The binder, a nanobody, covers a mostly helical face of a putative addiction module antidote protein from Duganella lactea, together with a loop near the start of that protein's chain. Every structure and binding effect described here comes from calculation rather than experiment.

Target sequence: MPDYHPYDFAAALVDAASIKTFLSEALQPGDMRYFSAALTIVGRSKGITELAVKTALPHEQIAAALTAPDNLRSATTCAILQAIGLQLHPSSAS

Starting nanobody: QVQLVESGGGLVQAGGSLRLSCAASGSTFKDMPVGWYRQAPGKERELVAAIFGLSGNTYYADSVKGRFTISRDNAKNTVYLQMNSLKPEDTAVYYCAAEELRYFTSYWGQGTQVTVSS

In silico complex, binder last:
Amino acid sequence: MPDYHPYDFAAALVDAASIKTFLSEALQPGDMRYFSAALTIVGRSKGITELAVKTALPHEQIAAALTAPDNLRSATTCAILQAIGLQLHPSSAS
Amino acid sequence: QVQLVESGGGLVQAGGSLRLSCAASGSTFKDMPVGWYRQAPGKERELVAAIFGLSGNTYYADSVKGRFTISRDNAKNTVYLQMNSLKPEDTAVYYCAAEELRYFTSYWGQGTQVTVSS
Repeated sequence: MPDYHPYDFAAALVDAASIKTFLSEALQPGDMRYFSAALTIVGRSKGITELAVKTALPHEQIAAALTAPDNLRSATTCAILQAIGLQLHPSSAS
Repeated sequence: QVQLVESGGGLVQAGGSLRLSCAASGSTFKDMPVGWYRQAPGKERELVAAIFGLSGNTYYADSVKGRFTISRDNAKNTVYLQMNSLKPEDTAVYYCAAEELRYFTSYWGQGTQVTVSS
């Protein structure tokens, strides 16, 4: 199944570095619905091929997890964020 | 809601330059990812250039690298596409789009025609 659309901003997310930049920016507002939407865009990108290598997970599993409605709760999403150096903490005192 | 207005298209000879503008109103454009897309007759719309939110990182399709430059002026709430060394194959309708992630949607301009004659 084609997961990429040439007219979609996901086309700009070509590697792990561009994905990290995009998600780091999407995390800054502190709105987790906003971040969840950003994960959906990443899930349609060509850059998840590099993430599949980093995590040893199948490309299709990553794409499915990131585009799912509950993507913030997925263990696969957690693994992806860890691999690029981002971490979600639902209740951190700091 | 973000409203996008495009300008700067036109007819230009090969080797010439144009600067497209995409001005936003109604909400902040500042932190939104923005892309310039083009669609030639009988072809699918393609992403040509993009600028990320706060980082200012950019993306360019291989066909335009070194010739096109995307930039953002947050004070004017505007994104630009400087197109240099234009070729006939750059002829297309050019669209800007901003990603509104909170509503899972994109805001699109009306499109502006760029025609490059040989």

Residues are numbered sequentially along each chain, without an antibody numbering scheme. At the outset, the nanobody's framework lies against target residues Y7 to A12, its CDR2 loop reaches the helix bearing target T21, F22 and E25, and its CDR3 loop meets target Y34, A37, A38 and I41. All replacements are in the binder, and each trial is compared with the parent, the best design so far.

Trial 1. What does L54→S in CDR2 do?

Result: Predicted affinity is higher. Leucine used only its backbone, in a hydrogen bond to target E25, whereas serine hydrogen-bonds to target Q28. A small hydroxyl side chain plausibly suits this polar edge better than a greasy one. S54 is carried forward.

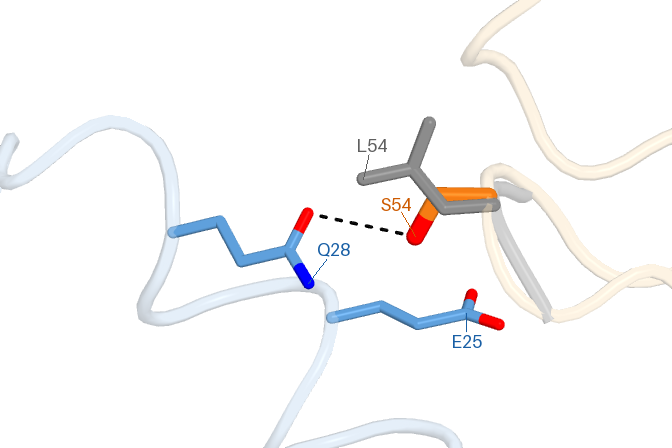
L54→S near target E25 and Q28, with the old side chain gray, the new one orange and target residues blue. Here and below, any dashes link polar atoms that lie close in one sampled model; the discussion ignores those that don't recur across predictions.

Trial 2. How does the parent respond to F52→L in CDR2 with E99→N and Y103→R in CDR3?

Result: Predicted affinity is far lower, and the model cannot place the binder reliably. F52 had covered a broad patch including target F9, L13 and F22, E99 had rested against target F9, and Y103 had no stable partner. Shrinking the aromatic ring may leave a gap, but no single replacement can be blamed.

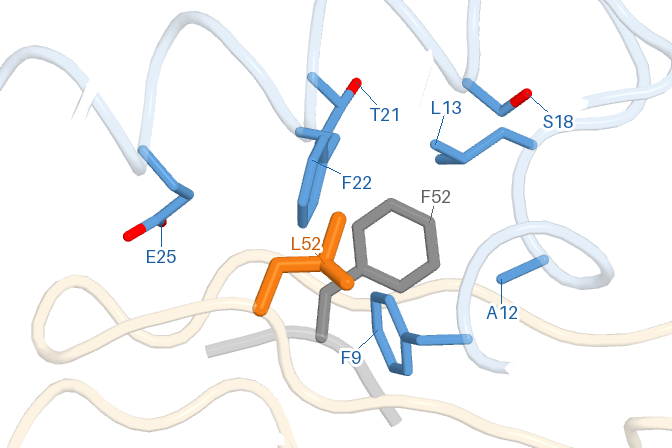
F52→L beside target F9, A12, L13, S18, T21, F22 and E25.

Trial 3. What follows from G53→N in CDR2?

Result: A large fall in predicted affinity. Glycine's backbone hydrogen bond to target E25 gives way to simple contact, and binder S54 loses its bond to target Q28, although binder R45 gains contact with target Y7. The amide may disturb the loop without finding a polar partner in return.

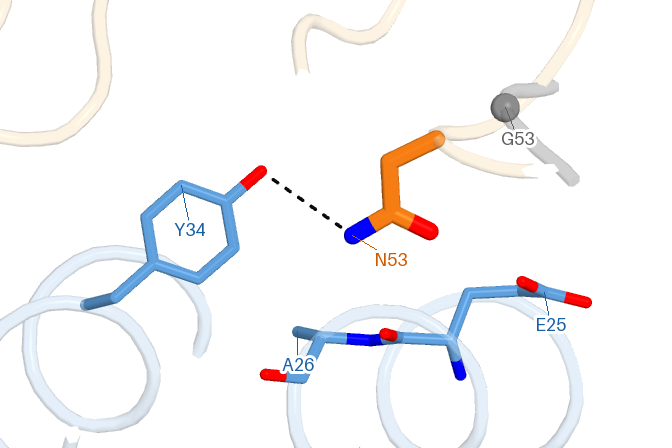
G53→N with target E25, A26 and Y34.

Trial 4. What happens when CDR3 takes E99→N, R102→S and F104→R?

Result: Predicted affinity drops sharply, and no dependable binding arrangement emerges. In the parent, E99 touches target F9, R102 lies against target Y34, and F104 covers target A37 and T40. With no trustworthy new contacts to compare, the cause remains open.

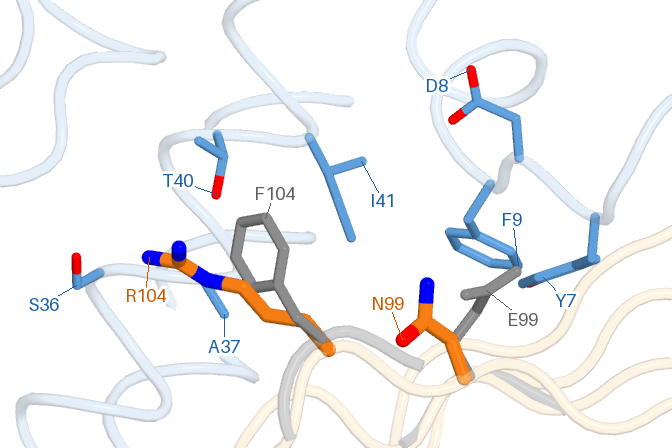
F104→R and E99→N near target Y7, D8, F9, S36, A37, T40 and I41.

Trial 5. What is the effect of F52→L, G53→L and G56→R in CDR2, plus S106→M in CDR3?

Result: Predicted affinity rises. The binder shifts on the target, and L52 covers less than phenylalanine did, keeping target A12, L13 and F22. L53 trades a backbone hydrogen bond for contact with target F22, E25 and A26. R56 forms a salt bridge with target E25, which glycine only grazed, and M106 lies along target Y7, D8 and F9, where serine had merely brushed target Y4.

Elsewhere, binder D31 gains a backbone hydrogen bond to target Y34, binder Y37 moves its bond from the backbone of target F9 to that of D8, and binder S54 lets go of target Q28. Added nonpolar contact and charge pairing could both help, though the credit cannot be divided. All four replacements enter the parent.

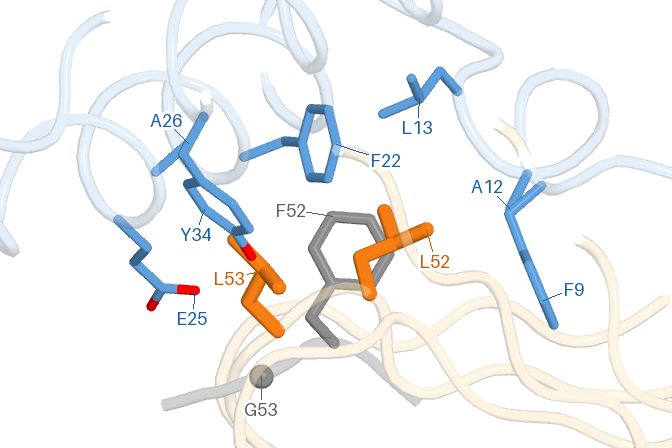
F52→L and G53→L among target F9, A12, L13, F22, E25, A26 and Y34.

Trial 6. How do P33→E in CDR1, N57→I in CDR2, and Y103→V and F104→Y in CDR3 fare together?

Result: Predicted affinity is much lower, with the binder's position left uncertain. P33 had touched target F9, N57 had hydrogen-bonded to the backbone of target S18, Y103 had skimmed target R33, and F104 had covered target A37, T40 and I41. A carboxylate beside an aromatic ring and the loss of a hydrogen-bonding amide are both plausible costs.

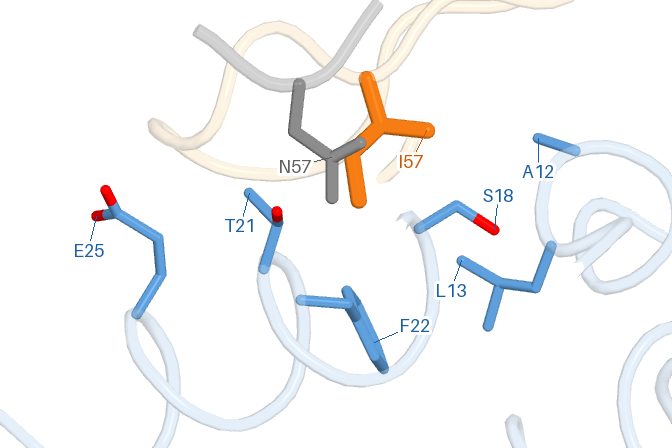
N57→I near target A12, L13, S18, T21, F22 and E25.

Trial 7. What comes of D31→G in CDR1 with E99→Q, L101→P and Y103→G in CDR3?

Result: Lower predicted affinity. G31 keeps the backbone bond to target Y34, and G103 gives up only a marginal contact. Q99 removes a negative charge near target D8 but loses a hydrogen bond to the backbone of target F9. Leucine at 101 reached target F22, Y34, A38 and I41, while proline reaches only Y34, and binder F104 also loses target I41. Thinner hydrophobic coverage is a likely explanation.

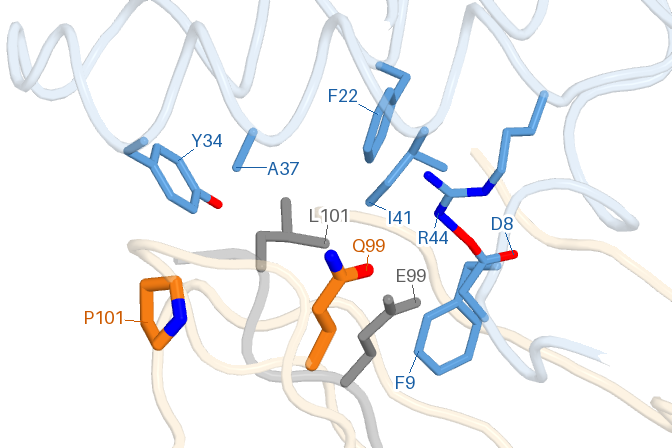
E99→Q and L101→P with target D8, F9, F22, Y34, A37, I41 and R44.

Trial 8. What does the present parent make of D31→G in CDR1 with E99→N, R102→S and F104→R in CDR3?

Result: Predicted affinity goes up. G31 retains its backbone bond to target Y34. N99 removes the like-charge pairing with target D8 and hydrogen-bonds to that residue's backbone, a bond binder Y37 loses. S102 gives up a salt bridge to target D31 and contact with target Y34, but its backbone bonds to target R33. R104 still touches target A37 and now hydrogen-bonds to target S36 and T40.

The same CDR3 replacements fared badly in trial 4, so their value seems to depend on the changed parent, the added D31→G, or both. All four are kept.

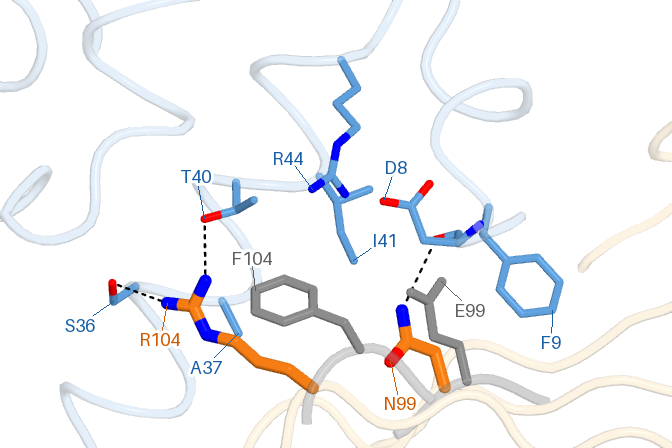
F104→R and E99→N against target D8, F9, S36, A37, T40, I41 and R44.

Trial 9. Where do P33→I in CDR1 and E100→D and Y103→R in CDR3 lead?

Result: To higher predicted affinity. I33 touches target F9 and F22 as proline did, and neither D100 nor R103 has a lasting target contact. Binder L101 gains target A37, but binder L52, R56 and S102 lose their links to target F22, E25 and R33, respectively. Isoleucine may fit the aromatic rings more snugly, though the contacts do not explain the gain. This design becomes the parent.

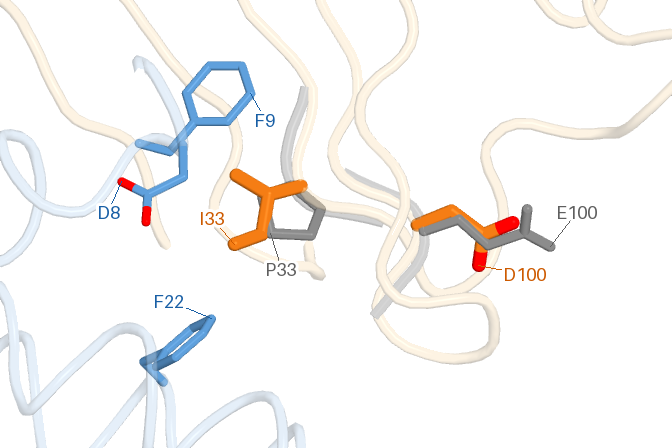
P33→I and E100→D, shown with target D8, F9 and F22.

Trial 10. What does A50→I in CDR2 do?

Result: Predicted affinity falls. Isoleucine keeps alanine's contact with target F9 and adds target A12, while binder L52 regains target F22. However, binder Y37 loses a hydrogen bond to the backbone of target F9, and binder L47 loses target F9 and A11. The extra bulk probably pushes the target's loop off the framework.

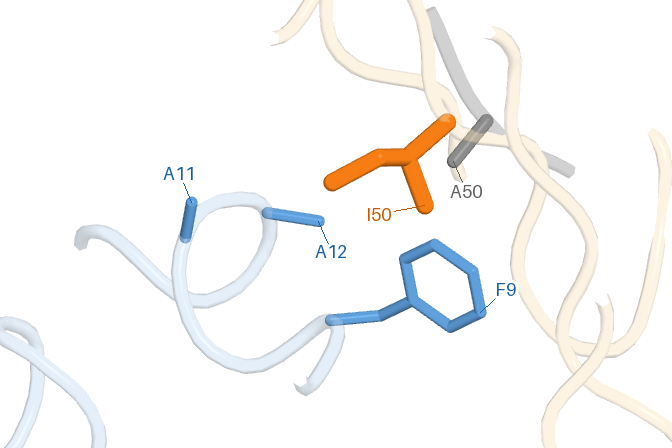
A50→I beside target F9, A11 and A12.

Trial 11. How does G35→L in CDR1 affect the parent?

Result: Predicted affinity is far lower, and the model finds no convincing placement. Glycine makes only glancing contact with target F9. Its lack of a side chain may be what leaves room for that ring.

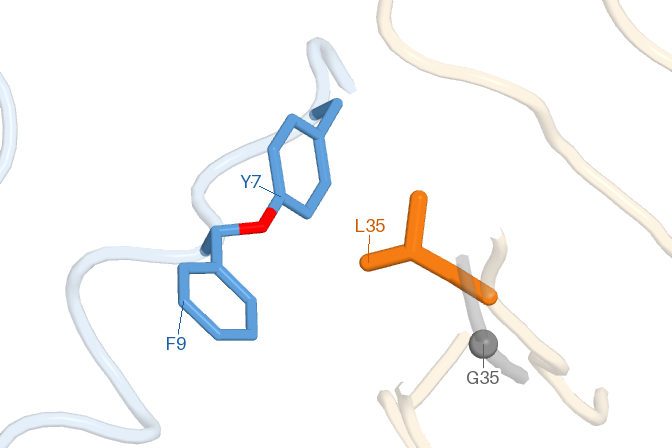
G35→L near target Y7 and F9.

Trial 12. What happens with V34→W in CDR1, S54→K in CDR2 and L101→R in CDR3?

Result: A steep loss of predicted affinity, with no reliable complex. Binder V34 had just grazed target F9, S54 had been hydrogen-bonded to target E25, and L101 had rested on target Y34, A37 and A38. Tryptophan could crowd the nanobody's core, lysine removes the hydroxyl, and arginine brings charge to a nonpolar patch. Any of these might contribute.

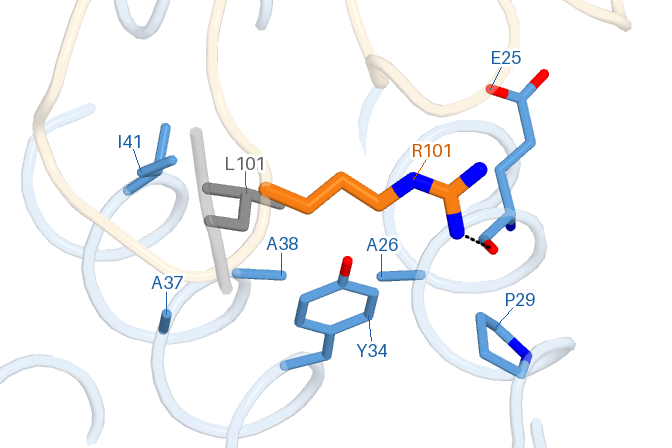
L101→R among target E25, A26, P29, Y34, A37, A38 and I41.

Trial 13. What is the effect of G35→P in CDR1?

Result: Predicted affinity is much lower. Proline contacts target F9 more fully than glycine, but binder Y37 and L47 both lose their hold on that residue. New contacts from binder L52 to target F22 and from binder Y59 to target A11 do not make up for it. Like leucine, proline seems to occupy space the ring needs, and it may also distort the backbone.

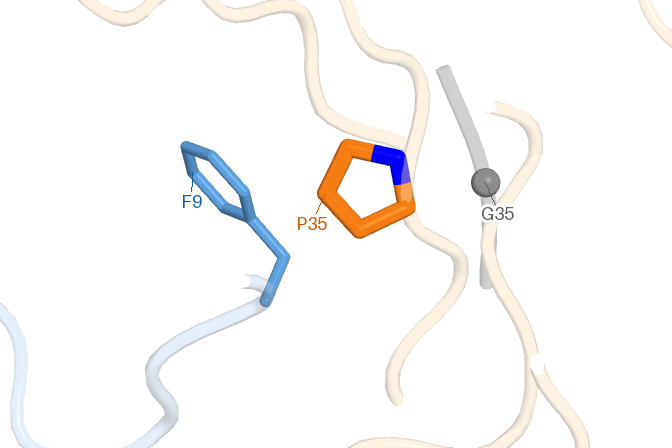
G35→P next to target F9.

Trial 14. What does N99→M in CDR3 bring?

Result: Predicted affinity is about the same. Methionine gives up the hydrogen bond to the backbone of target D8 and instead lies against target D8 and F9. The two kinds of interaction appear to be worth roughly as much, and the parent keeps N99.

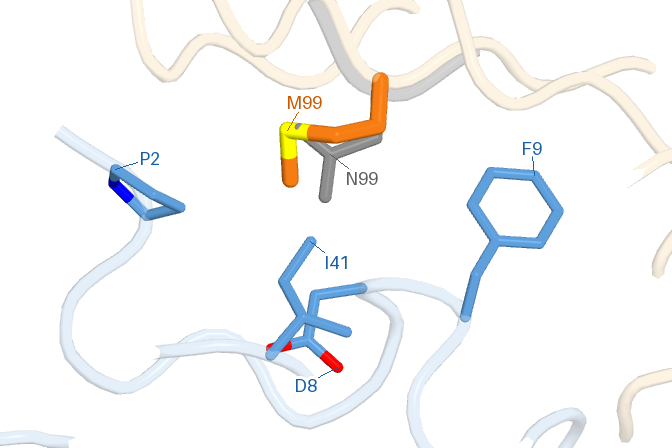
N99→M with target P2, D8, F9 and I41.

Trial 15. How does G31→S in CDR1 compare with the parent?

Result: Predicted affinity is essentially unchanged. Serine keeps the backbone bond to target Y34 and adds contact with it, while binder R56 recovers its salt bridge to target E25. Aspartate, glycine and serine all make that backbone bond, so the side chain may matter little. G31 stays.

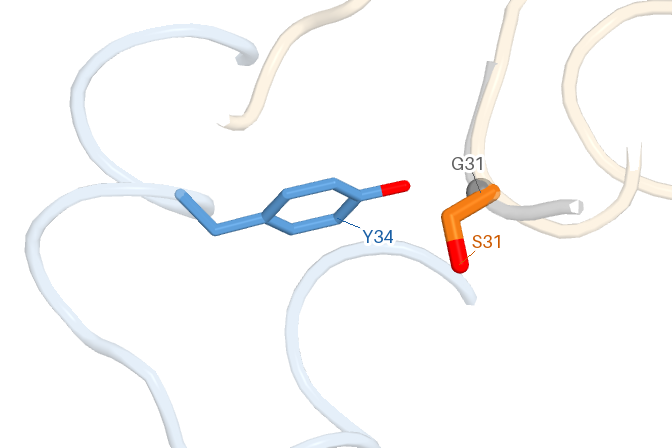
G31→S beside target Y34.

Trial 16. What follows from G35→L in CDR1 with L52→F, L53→F and S54→R in CDR2?

Result: Predicted affinity drops a long way, and the binding arrangement is unresolved. In the parent, G35 borders target F9, L52 touches target A12, L53 covers target F22, E25 and A26, and S54 bonds to target E25. Since G35→L alone was highly damaging, this trial says little about the larger CDR2 side chains.

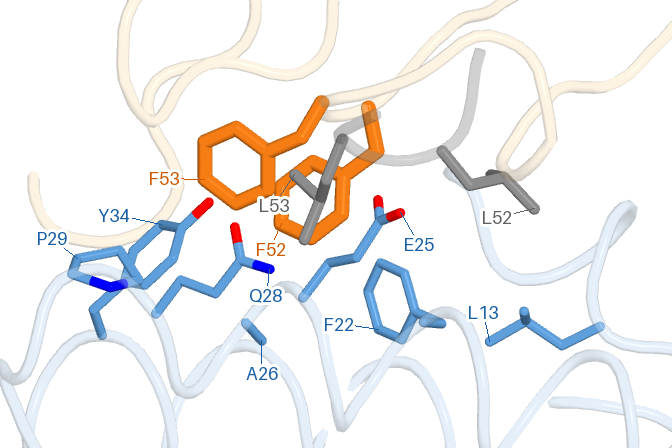
L52→F and L53→F near target L13, F22, E25, A26, Q28, P29 and Y34.

Trial 17. How do S54→H in CDR2 and A97→I and L101→W in CDR3 fare?

Result: Far lower predicted affinity, with no trustworthy position for the binder. S54 had bonded to target E25, A97 had touched target F9, and L101 had fitted against target Y34, A37 and A38. Each replacement adds bulk, so crowding is a reasonable but untested explanation.

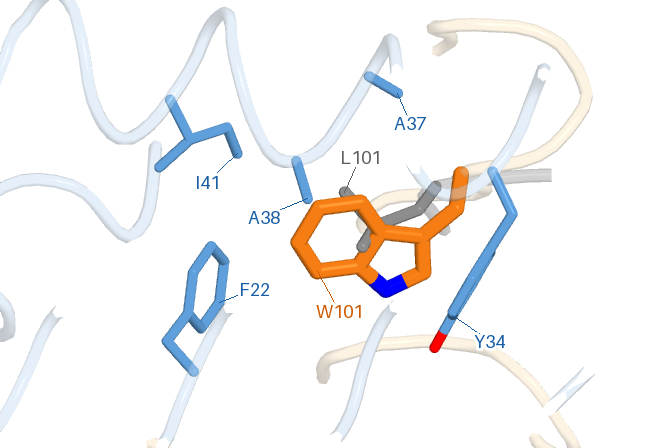
L101→W among target F22, Y34, A37, A38 and I41.

The best design overall is the one from trial 9, which also carries the replacements from trials 1, 5 and 8. Its predicted affinity is far higher than that of the starting nanobody, and its interface is modelled with confidence.

Final nanobody: QVQLVESGGGLVQAGGSLRLSCAASGSTFKGMIVGWYRQAPGKERELVAAILLSSRNTYYADSVKGRFTISRDNAKNTVYLQMNSLKPEDTAVYYCAANDLSRRTMYWGQGTQVTVSS

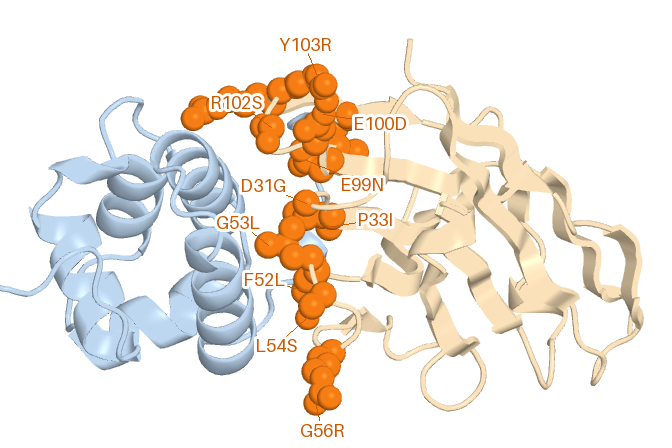
The whole final complex, with the target pale blue, the binder pale orange and side chains that differ from the start as orange spheres.

The predictions favor a binder that surrounds target F9 while leaving it room. Binder I33, L47 and M106 supply nonpolar walls, and G35, A50 and A97 keep the space open. Binder Y37 hydrogen-bonds to the backbone of target Y7 to F9, with binder E44, R45 and W108 meeting target Y7. Beside target D8, a neutral asparagine or methionine serves at binder position 99.

Along the helices, the favored design uses leucines: binder L52 on target A12, L53 on target F22, E25 and A26, and L101 on target Y34, A37 and A38. Its edges are polar, with binder S54 bonding to target E25, the backbone of binder G31 to target Y34, and binder R104 to the backbone of target R33. Most of these residues arrived or were tested in groups, so their separate contributions are uncertain.

The clearest things to avoid are leucine or proline at binder position 35, isoleucine at 50 and, at least in the early parent, asparagine at 53. Every group that replaced binder L101 or enlarged S54 also had lower predicted affinity. Around target F9, the predictions favor preserving the existing fit over adding contact that displaces it.